# Fitting a nanobody to bile acid 7-alpha dehydratase

This site on bacterial bile acid 7-alpha dehydratase mixes small helical residues, aromatic rings and charged side chains. A binder has to cover the nonpolar surface while leaving each charge either water or a partner. All structures and binding effects here are computed, and none is measured.

Target: MIDLDIQRMADLEAIRSLRIRYSHYLDGNHMDELAALFAPDALCDAGRGLWQGREQIRAGLSAAFEAYDHDVEGSYPFLHAVTNHWIEFLDADTAQGRCYLIDLETMSKRERDPWLLLGSYADEYRRVDGRWFITRTRLDIFWPERQAGGGLPGRDLILPEAYPAS

Starting nanobody: EVQLLESGGGEVQPGGSLRLSCAASGSVGTFAMMSWYRQAPGKQREWVSTILASGKTYYAESVKGRFTISRDNAKNTLYLQMSSLRAEDTAVYYCARVDLNPYYPGGDYIYWGQGTLVTVKP

Numbering runs sequentially along each chain, and residues are the binder's unless assigned to the target. Each variant is built on and compared with the reference, the best design so far.

## Methionine 33 to tryptophan, aspartate 108 to glutamate

Can these swaps be made without losing binding? No, predicted binding drops sharply.

In CDR1, Met33 lies against target Trp51, Gly60 and Ala63, whereas the bulkier tryptophan meets only target Ala63 and Ala64. In CDR3, Glu108 still touches target Arg48 but loses aspartate's salt bridge, suggesting that length matters as well as charge.

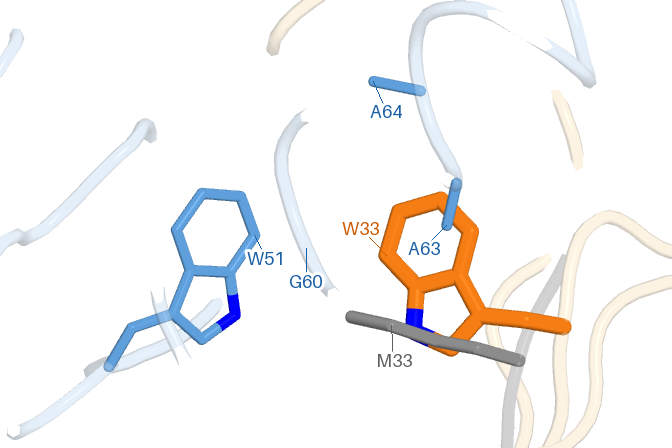
Methionine 33 (gray) to tryptophan (orange), beside target Trp51, Gly60, Ala63 and Ala64 (blue). Here and below, any dashes link polar atoms that lie close in one sampled model; the text counts only contacts that most of the models share.

## Tyrosine 103 to leucine, proline 105 to alanine

Does binding rise after these swaps? No, it is predicted to fall steeply.

Position 103 only grazes target Trp115 either way. Pro105 nestles against target Tyr68, Phe78 and Trp115, while alanine holds no lasting contact, so the missing proline ring is the likelier cause.

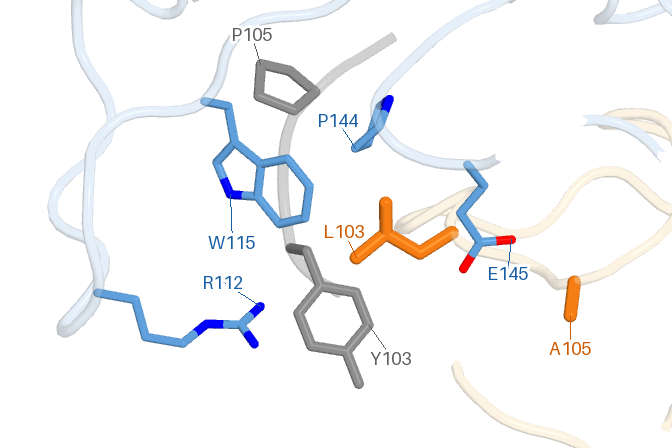
Proline 105 to alanine and tyrosine 103 to leucine near target Trp115, with the old binder overlaid on the new pose.

## Serine 54 to glycine, tyrosine 58 to threonine

Is this variant expected to bind less well than the reference? Yes, it is predicted to bind much more weakly.

In CDR2, Ser54 hydrogen-bonds to target Glu66, and Tyr58 covers target Arg58 and Ala59. Glycine lacks the hydroxyl and threonine the ring, which may explain why the variant cannot be placed reliably.

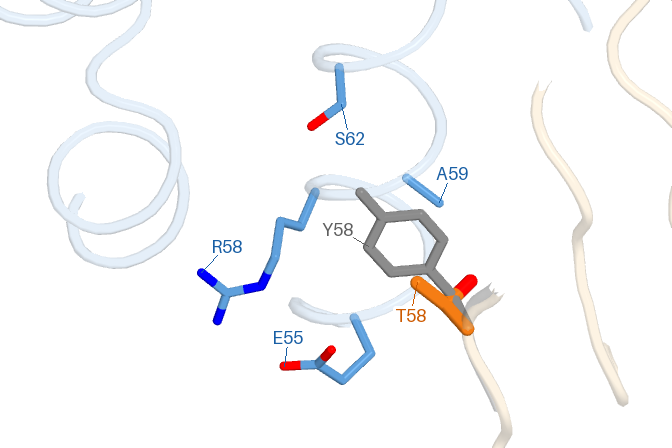
Tyrosine 58 to threonine, overlaid on the reference pose near target Arg58 and Ala59.

## Serine 54 to phenylalanine, tyrosine 104 to histidine

Does this pair strengthen, weaken or preserve binding? It weakens it greatly, by the computed estimate.

Phenylalanine cannot hydrogen-bond to target Glu66. Tyr104 touches target Trp115 and Pro144 and bonds to target Glu145, which the shorter histidine may not reach. The new contacts are uncertain.

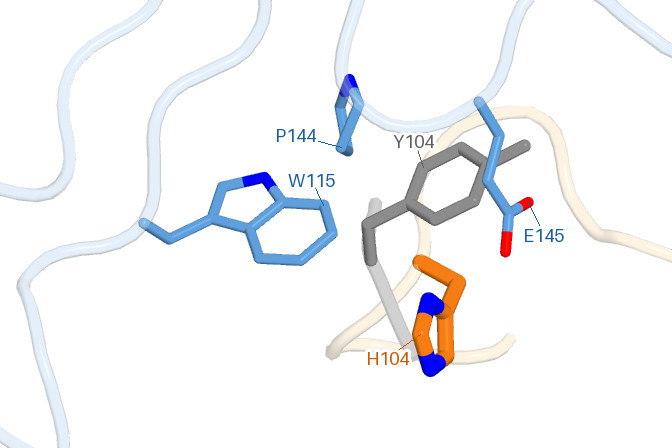
Tyrosine 104 to histidine, beside target Trp115, Pro144 and Glu145.

## Lysine 56 to arginine, leucine 100 to tyrosine

Would the nanobody bind better or worse? Better, as modelled, and this variant becomes the reference.

Arg56 keeps lysine's salt bridge to target Glu66. Leu100 touches only target Ala67, while tyrosine adds target Arg48, Ala63 and Ala64 and hydrogen-bonds to the target backbone at Gly60 and Ala64. Small helical residues plausibly leave room for a ring and hydroxyl, though neither swap is tested alone.

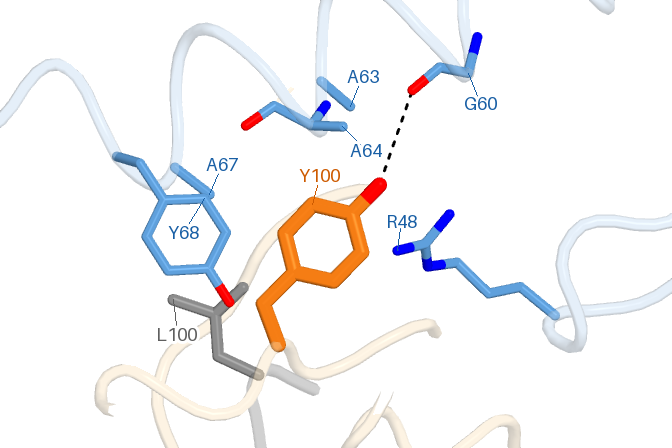
Leucine 100 to tyrosine, beside target Arg48, Gly60, Ala64 and Ala67.

## Serine 54 to leucine, tyrosine 58 to arginine

Is this pair expected to enhance or reduce affinity? A large reduction is expected.

No dependable pose emerges. Leucine cannot replace serine's hydrogen bond to target Glu66, and arginine would put a positive charge beside target Arg58.

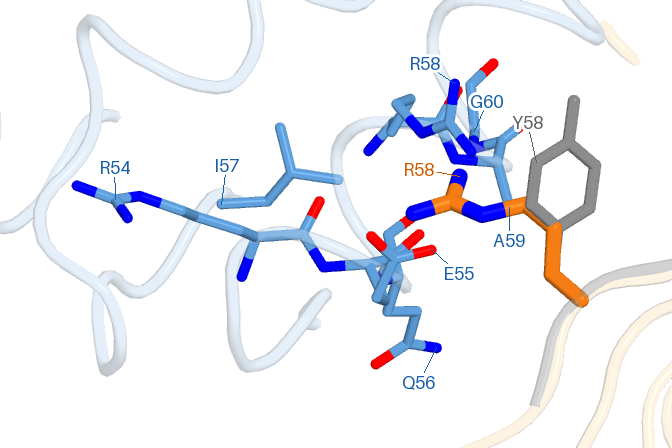
Tyrosine 58 to arginine, overlaid on the reference pose near target Glu55, Arg58 and Ala59.

## Tyrosine 103 to phenylalanine, tyrosine 109 to valine

Can both tyrosines go without harming binding? No, predicted binding drops a long way.

Neither holds a steady target contact in the reference, yet the variant's placement becomes uncertain. The contacts do not explain this.

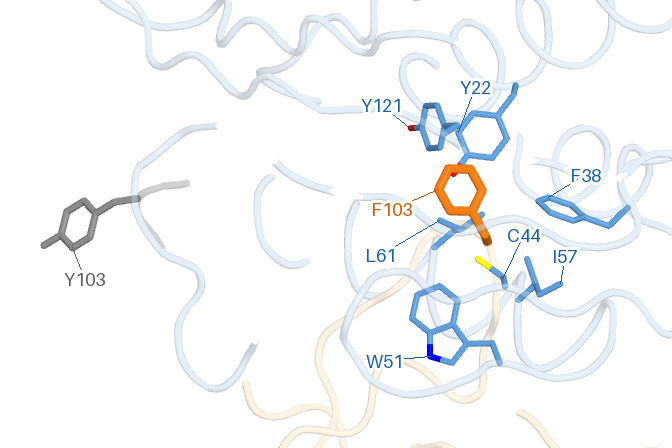
Tyrosine 103 to phenylalanine, overlaid on the reference pose, with target Trp51, Ile57 and Leu61 drawn.

## Threonine 50 to valine, tyrosine 109 to valine

Does binding rise with two valines? No, computed binding falls heavily.

Thr50 rests on target Ala59, and valine keeps its size without its hydroxyl. The pose is again unresolved. Both variants with Val109 fare badly, hinting that Tyr109 supports the shape of CDR3.

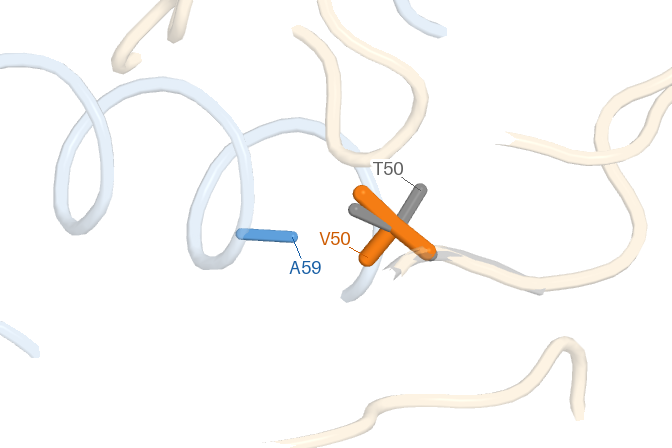
Threonine 50 to valine, overlaid on the reference pose near target Ala59.

## Tyrosine 58 to tryptophan, aspartate 108 to isoleucine

Is this variant predicted to bind less well? Yes, it is expected to bind far more weakly.

Isoleucine cannot form aspartate's salt bridge with target Arg48, and tryptophan may crowd target Arg58 and Ala59. Without a reliable pose, both explanations are inferences.

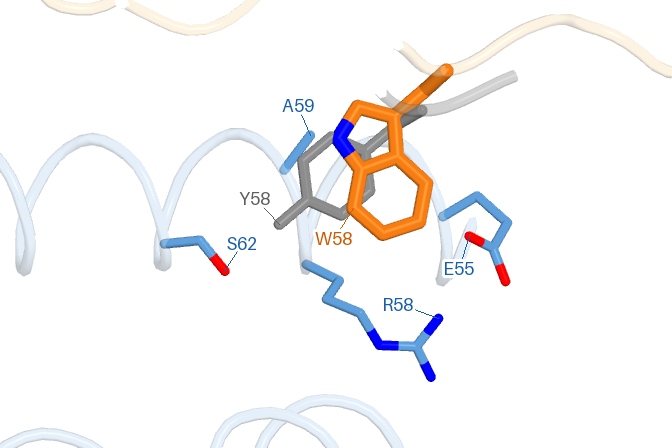
Tyrosine 58 to tryptophan, beside target Arg58, Ala59 and Ser62.

## Tyrosine 58 to lysine, tyrosine 100 to glycine

What is the best estimate for these swaps? They greatly weaken predicted binding.

Glycine removes the ring lying along target Ala63, Ala64 and Ala67, while lysine may be repelled by target Arg58. No trustworthy arrangement is found.

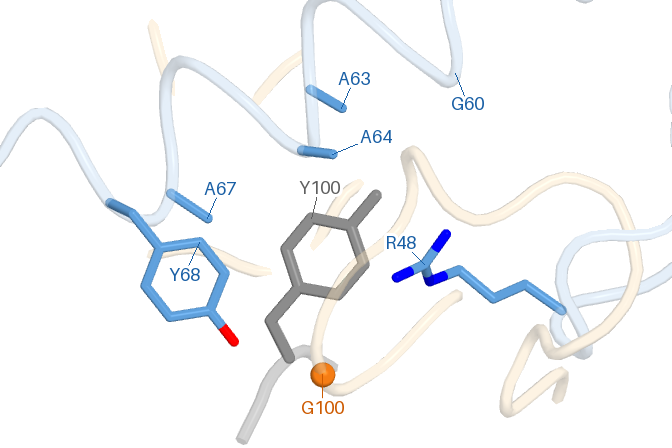
Tyrosine 100 to glycine, overlaid on the reference pose near target Ala63, Ala64 and Ala67.

## Tyrosine 58 to aspartate, tyrosine 103 to alanine

Would binding be better or worse? Far worse, the prediction says.

Tyr103 has no lasting contact to lose, but a short, charged aspartate seems a poor substitute for the ring covering target Arg58 and Ala59. The new pose is uncertain.

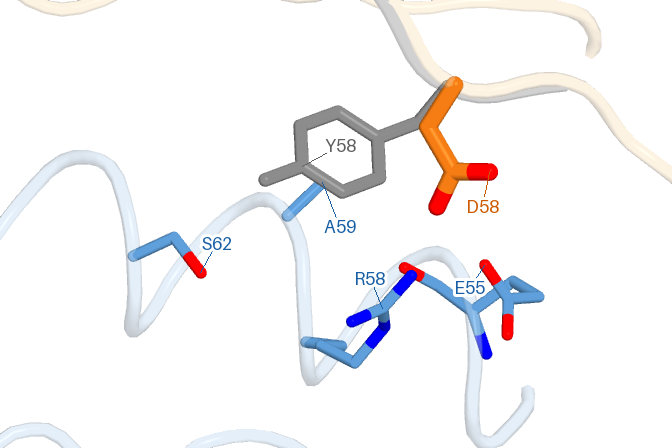
Tyrosine 58 to aspartate, overlaid on the reference pose near target Glu55, Arg58 and Ala59.

## Tyrosine 58 to leucine, glycine 107 to methionine

Should these swaps enhance or reduce affinity? They are expected to reduce it severely.

Leu58 leaves target Arg58 and only brushes the helix. Met107, unlike glycine, reaches target Ile141, Pro144 and Glu145. The binder shifts: Met33 loses target Trp51 and Gly60, and Tyr37 trades its hydrogen bond with target Gln56 for the backbone of target Leu50. The new contacts apparently do not compensate.

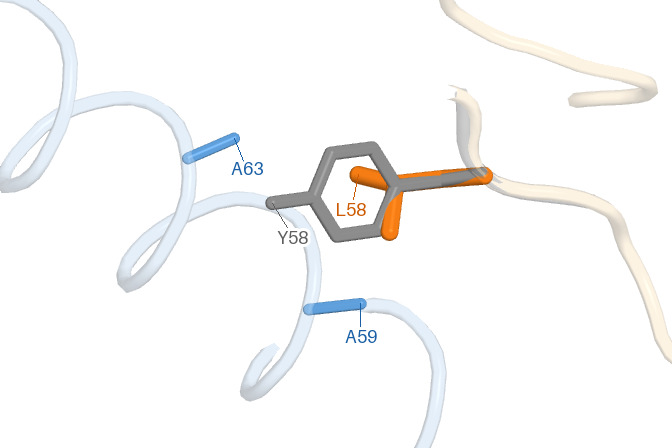
Tyrosine 58 to leucine near target Ala59 and Ala63, with the old binder overlaid on the new pose.

## Phenylalanine 31 to tyrosine, proline 105 to tyrosine

Can these tyrosines go in without costing binding? Yes, predicted binding improves, and both enter the reference.

Position 31 makes no steady contact either way. Pro105 at this stage touches target Phe78 and Leu117, and tyrosine adds target Tyr68. That aromatic contact may help, although Asn101 loses its backbone hydrogen bond to target Tyr68 and Tyr104 leaves target Trp115.

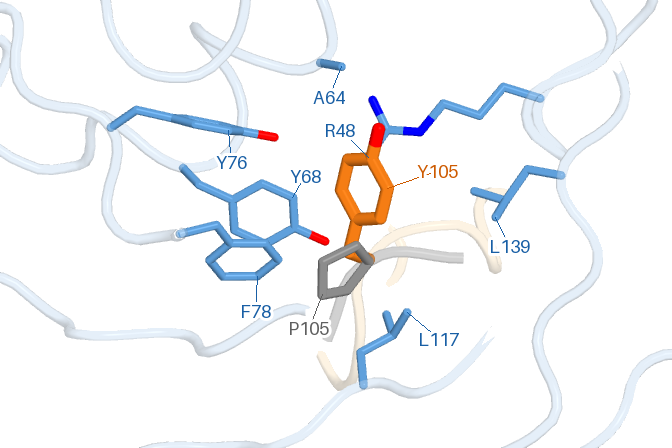
Proline 105 to tyrosine, beside target Tyr68, Phe78 and Leu117.

## Leucine 52 to tyrosine, serine 54 to histidine

Does binding rise with these swaps? No, modelled binding falls sharply.

Leu52 fits against target Ser62 and Ala63, beside the bond from Ser54 to target Glu66. Two rings may be too bulky here, though the pose is too uncertain to tell.

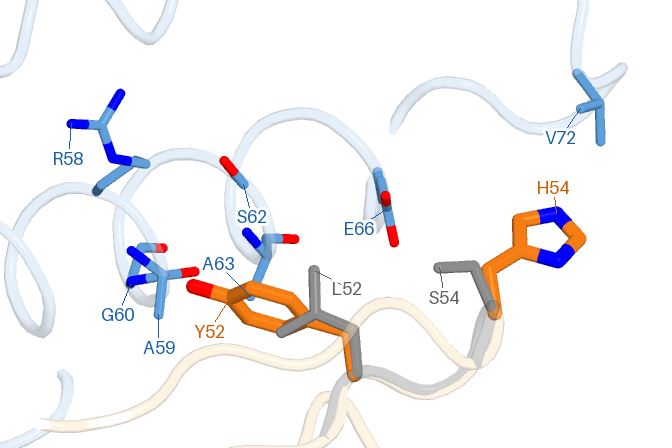
Leucine 52 to tyrosine and serine 54 to histidine, overlaid on the reference pose near target Ser62, Ala63 and Glu66.

## Tyrosine 104 to lysine, tyrosine 105 to isoleucine

Would one anticipate a loss of binding? No, comparable binding is predicted, and the reference stays.

Position 104 moves from target Pro144 to target Glu145. Ile105 keeps target Leu117 and exchanges target Tyr68 and Phe78 for Trp115. These trades appear to balance.

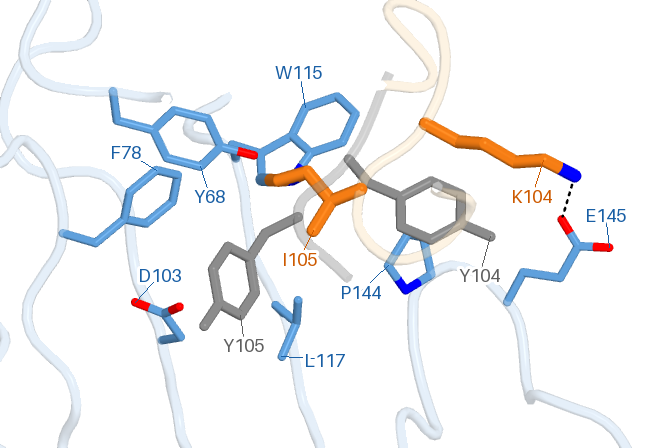
Tyrosine 104 to lysine and tyrosine 105 to isoleucine, beside target Trp115, Leu117 and Glu145.

## Tyrosine 103 to aspartate, tyrosine 105 to proline

Is binding strengthened, weakened or preserved? Strengthened, by the computed estimate, so this variant becomes the reference.

The restored Pro105 keeps target Tyr68 and Leu117, loses target Phe78, and gains target Glu105, Trp115 and Pro144. Gln44 also picks up target Pro164. Asp103 merely grazes target Trp115, as tyrosine does, so any contribution may come through loop shape.

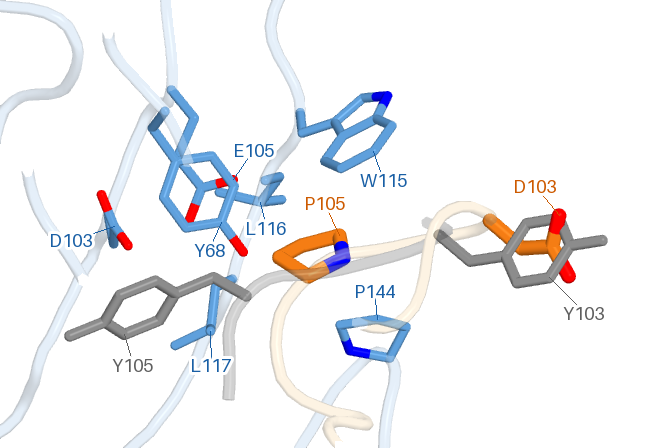
Tyrosine 103 to aspartate and tyrosine 105 to proline, beside target Tyr68, Trp115, Leu117 and Pro144.

## Tyrosine 58 to histidine, tyrosine 59 to lysine

Would this variant bind better or worse? Much worse, as modelled.

His58 retains target Ala59 but loses target Arg58 and the hydrogen bond Tyr58 now makes to target Ser62. Lys59 gives up a faint contact with target Glu55. Met33 and Tyr37 also lose their hold on target Trp51 and Gln56, suggesting a wider disturbance.

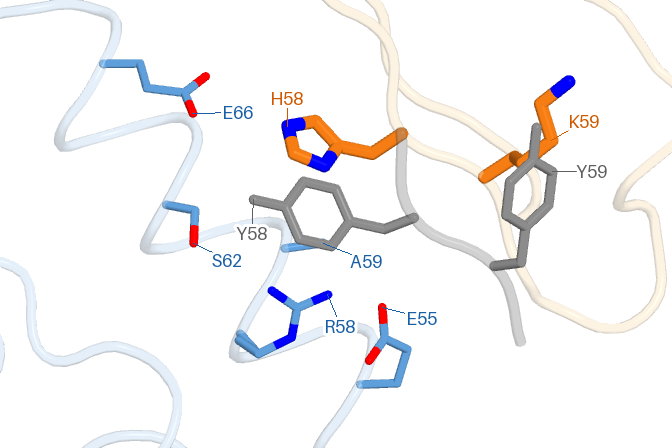
Tyrosine 58 to histidine and tyrosine 59 to lysine, beside target Glu55, Arg58, Ala59 and Ser62.

## Leucine 52 to isoleucine, arginine 56 to leucine

Is this pair expected to enhance or reduce affinity? It is expected to do neither, and the reference stays.

Leu56 forfeits the salt bridge to target Glu66. Ile52 keeps target Ser62 and Ala63 and reaches that glutamate, which also gains a hydrogen bond from the backbone of Ser54. These gains may offset the loss.

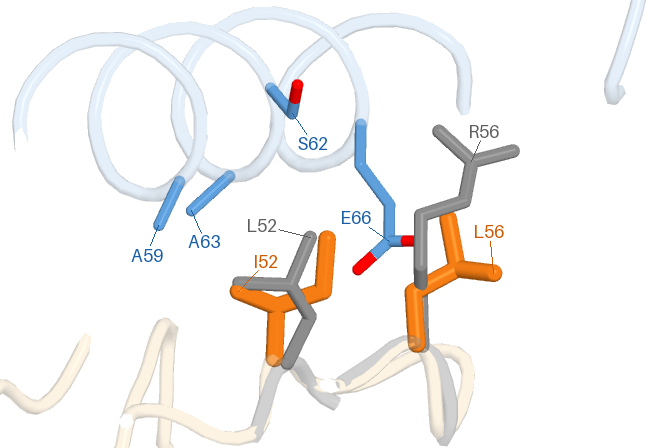
Leucine 52 to isoleucine and arginine 56 to leucine, beside target Ser62, Ala63 and Glu66.

## What this target wants

The best design carries phenylalanine 31 to tyrosine, lysine 56 to arginine, leucine 100 to tyrosine and tyrosine 103 to aspartate. It is predicted to bind far better than the start.

Final nanobody: EVQLLESGGGEVQPGGSLRLSCAASGSVGTYAMMSWYRQAPGKQREWVSTILASGRTYYAESVKGRFTISRDNAKNTLYLQMSSLRAEDTAVYYCARVDYNPDYPGGDYIYWGQGTLVTVKP

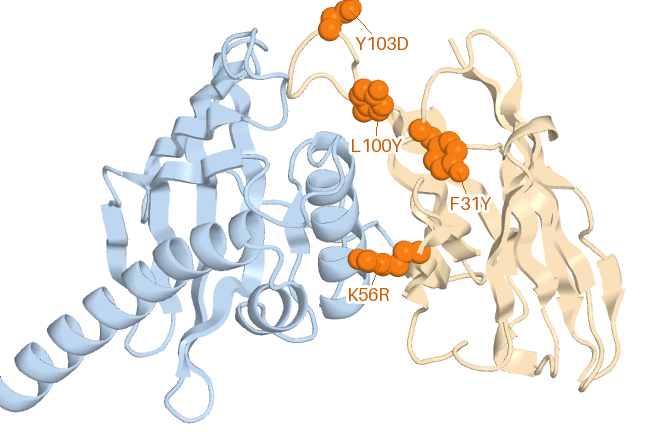
The final complex, with the target pale blue, the binder pale orange and the changed side chains as orange spheres.

Along the target helix, the predictions favor flexible Met33, a branched hydrophobic residue at 52, small polar Ser54 facing target Glu66, and Tyr58 over target Arg58 and Ala59. Framework Tyr37 and Trp47 meet target Gln56, while the stretch around Gln44 holds the target's tail.

In CDR3, they favor Asp108 paired with target Arg48, and proline at 105 against the target's aromatic patch, where tyrosine and isoleucine also appear workable. Tyr100 arrives with an improvement but is not among the final contacts, so its lasting role is unclear. The salt bridge at 56 seems replaceable.

The predictions discourage replacing Ser54, Tyr58, Asp108 or Tyr109, putting large rings at 33 or 52, and shrinking 100 to glycine or 105 to alanine. Every such variant fares far worse, though each carries a second swap that may share the blame.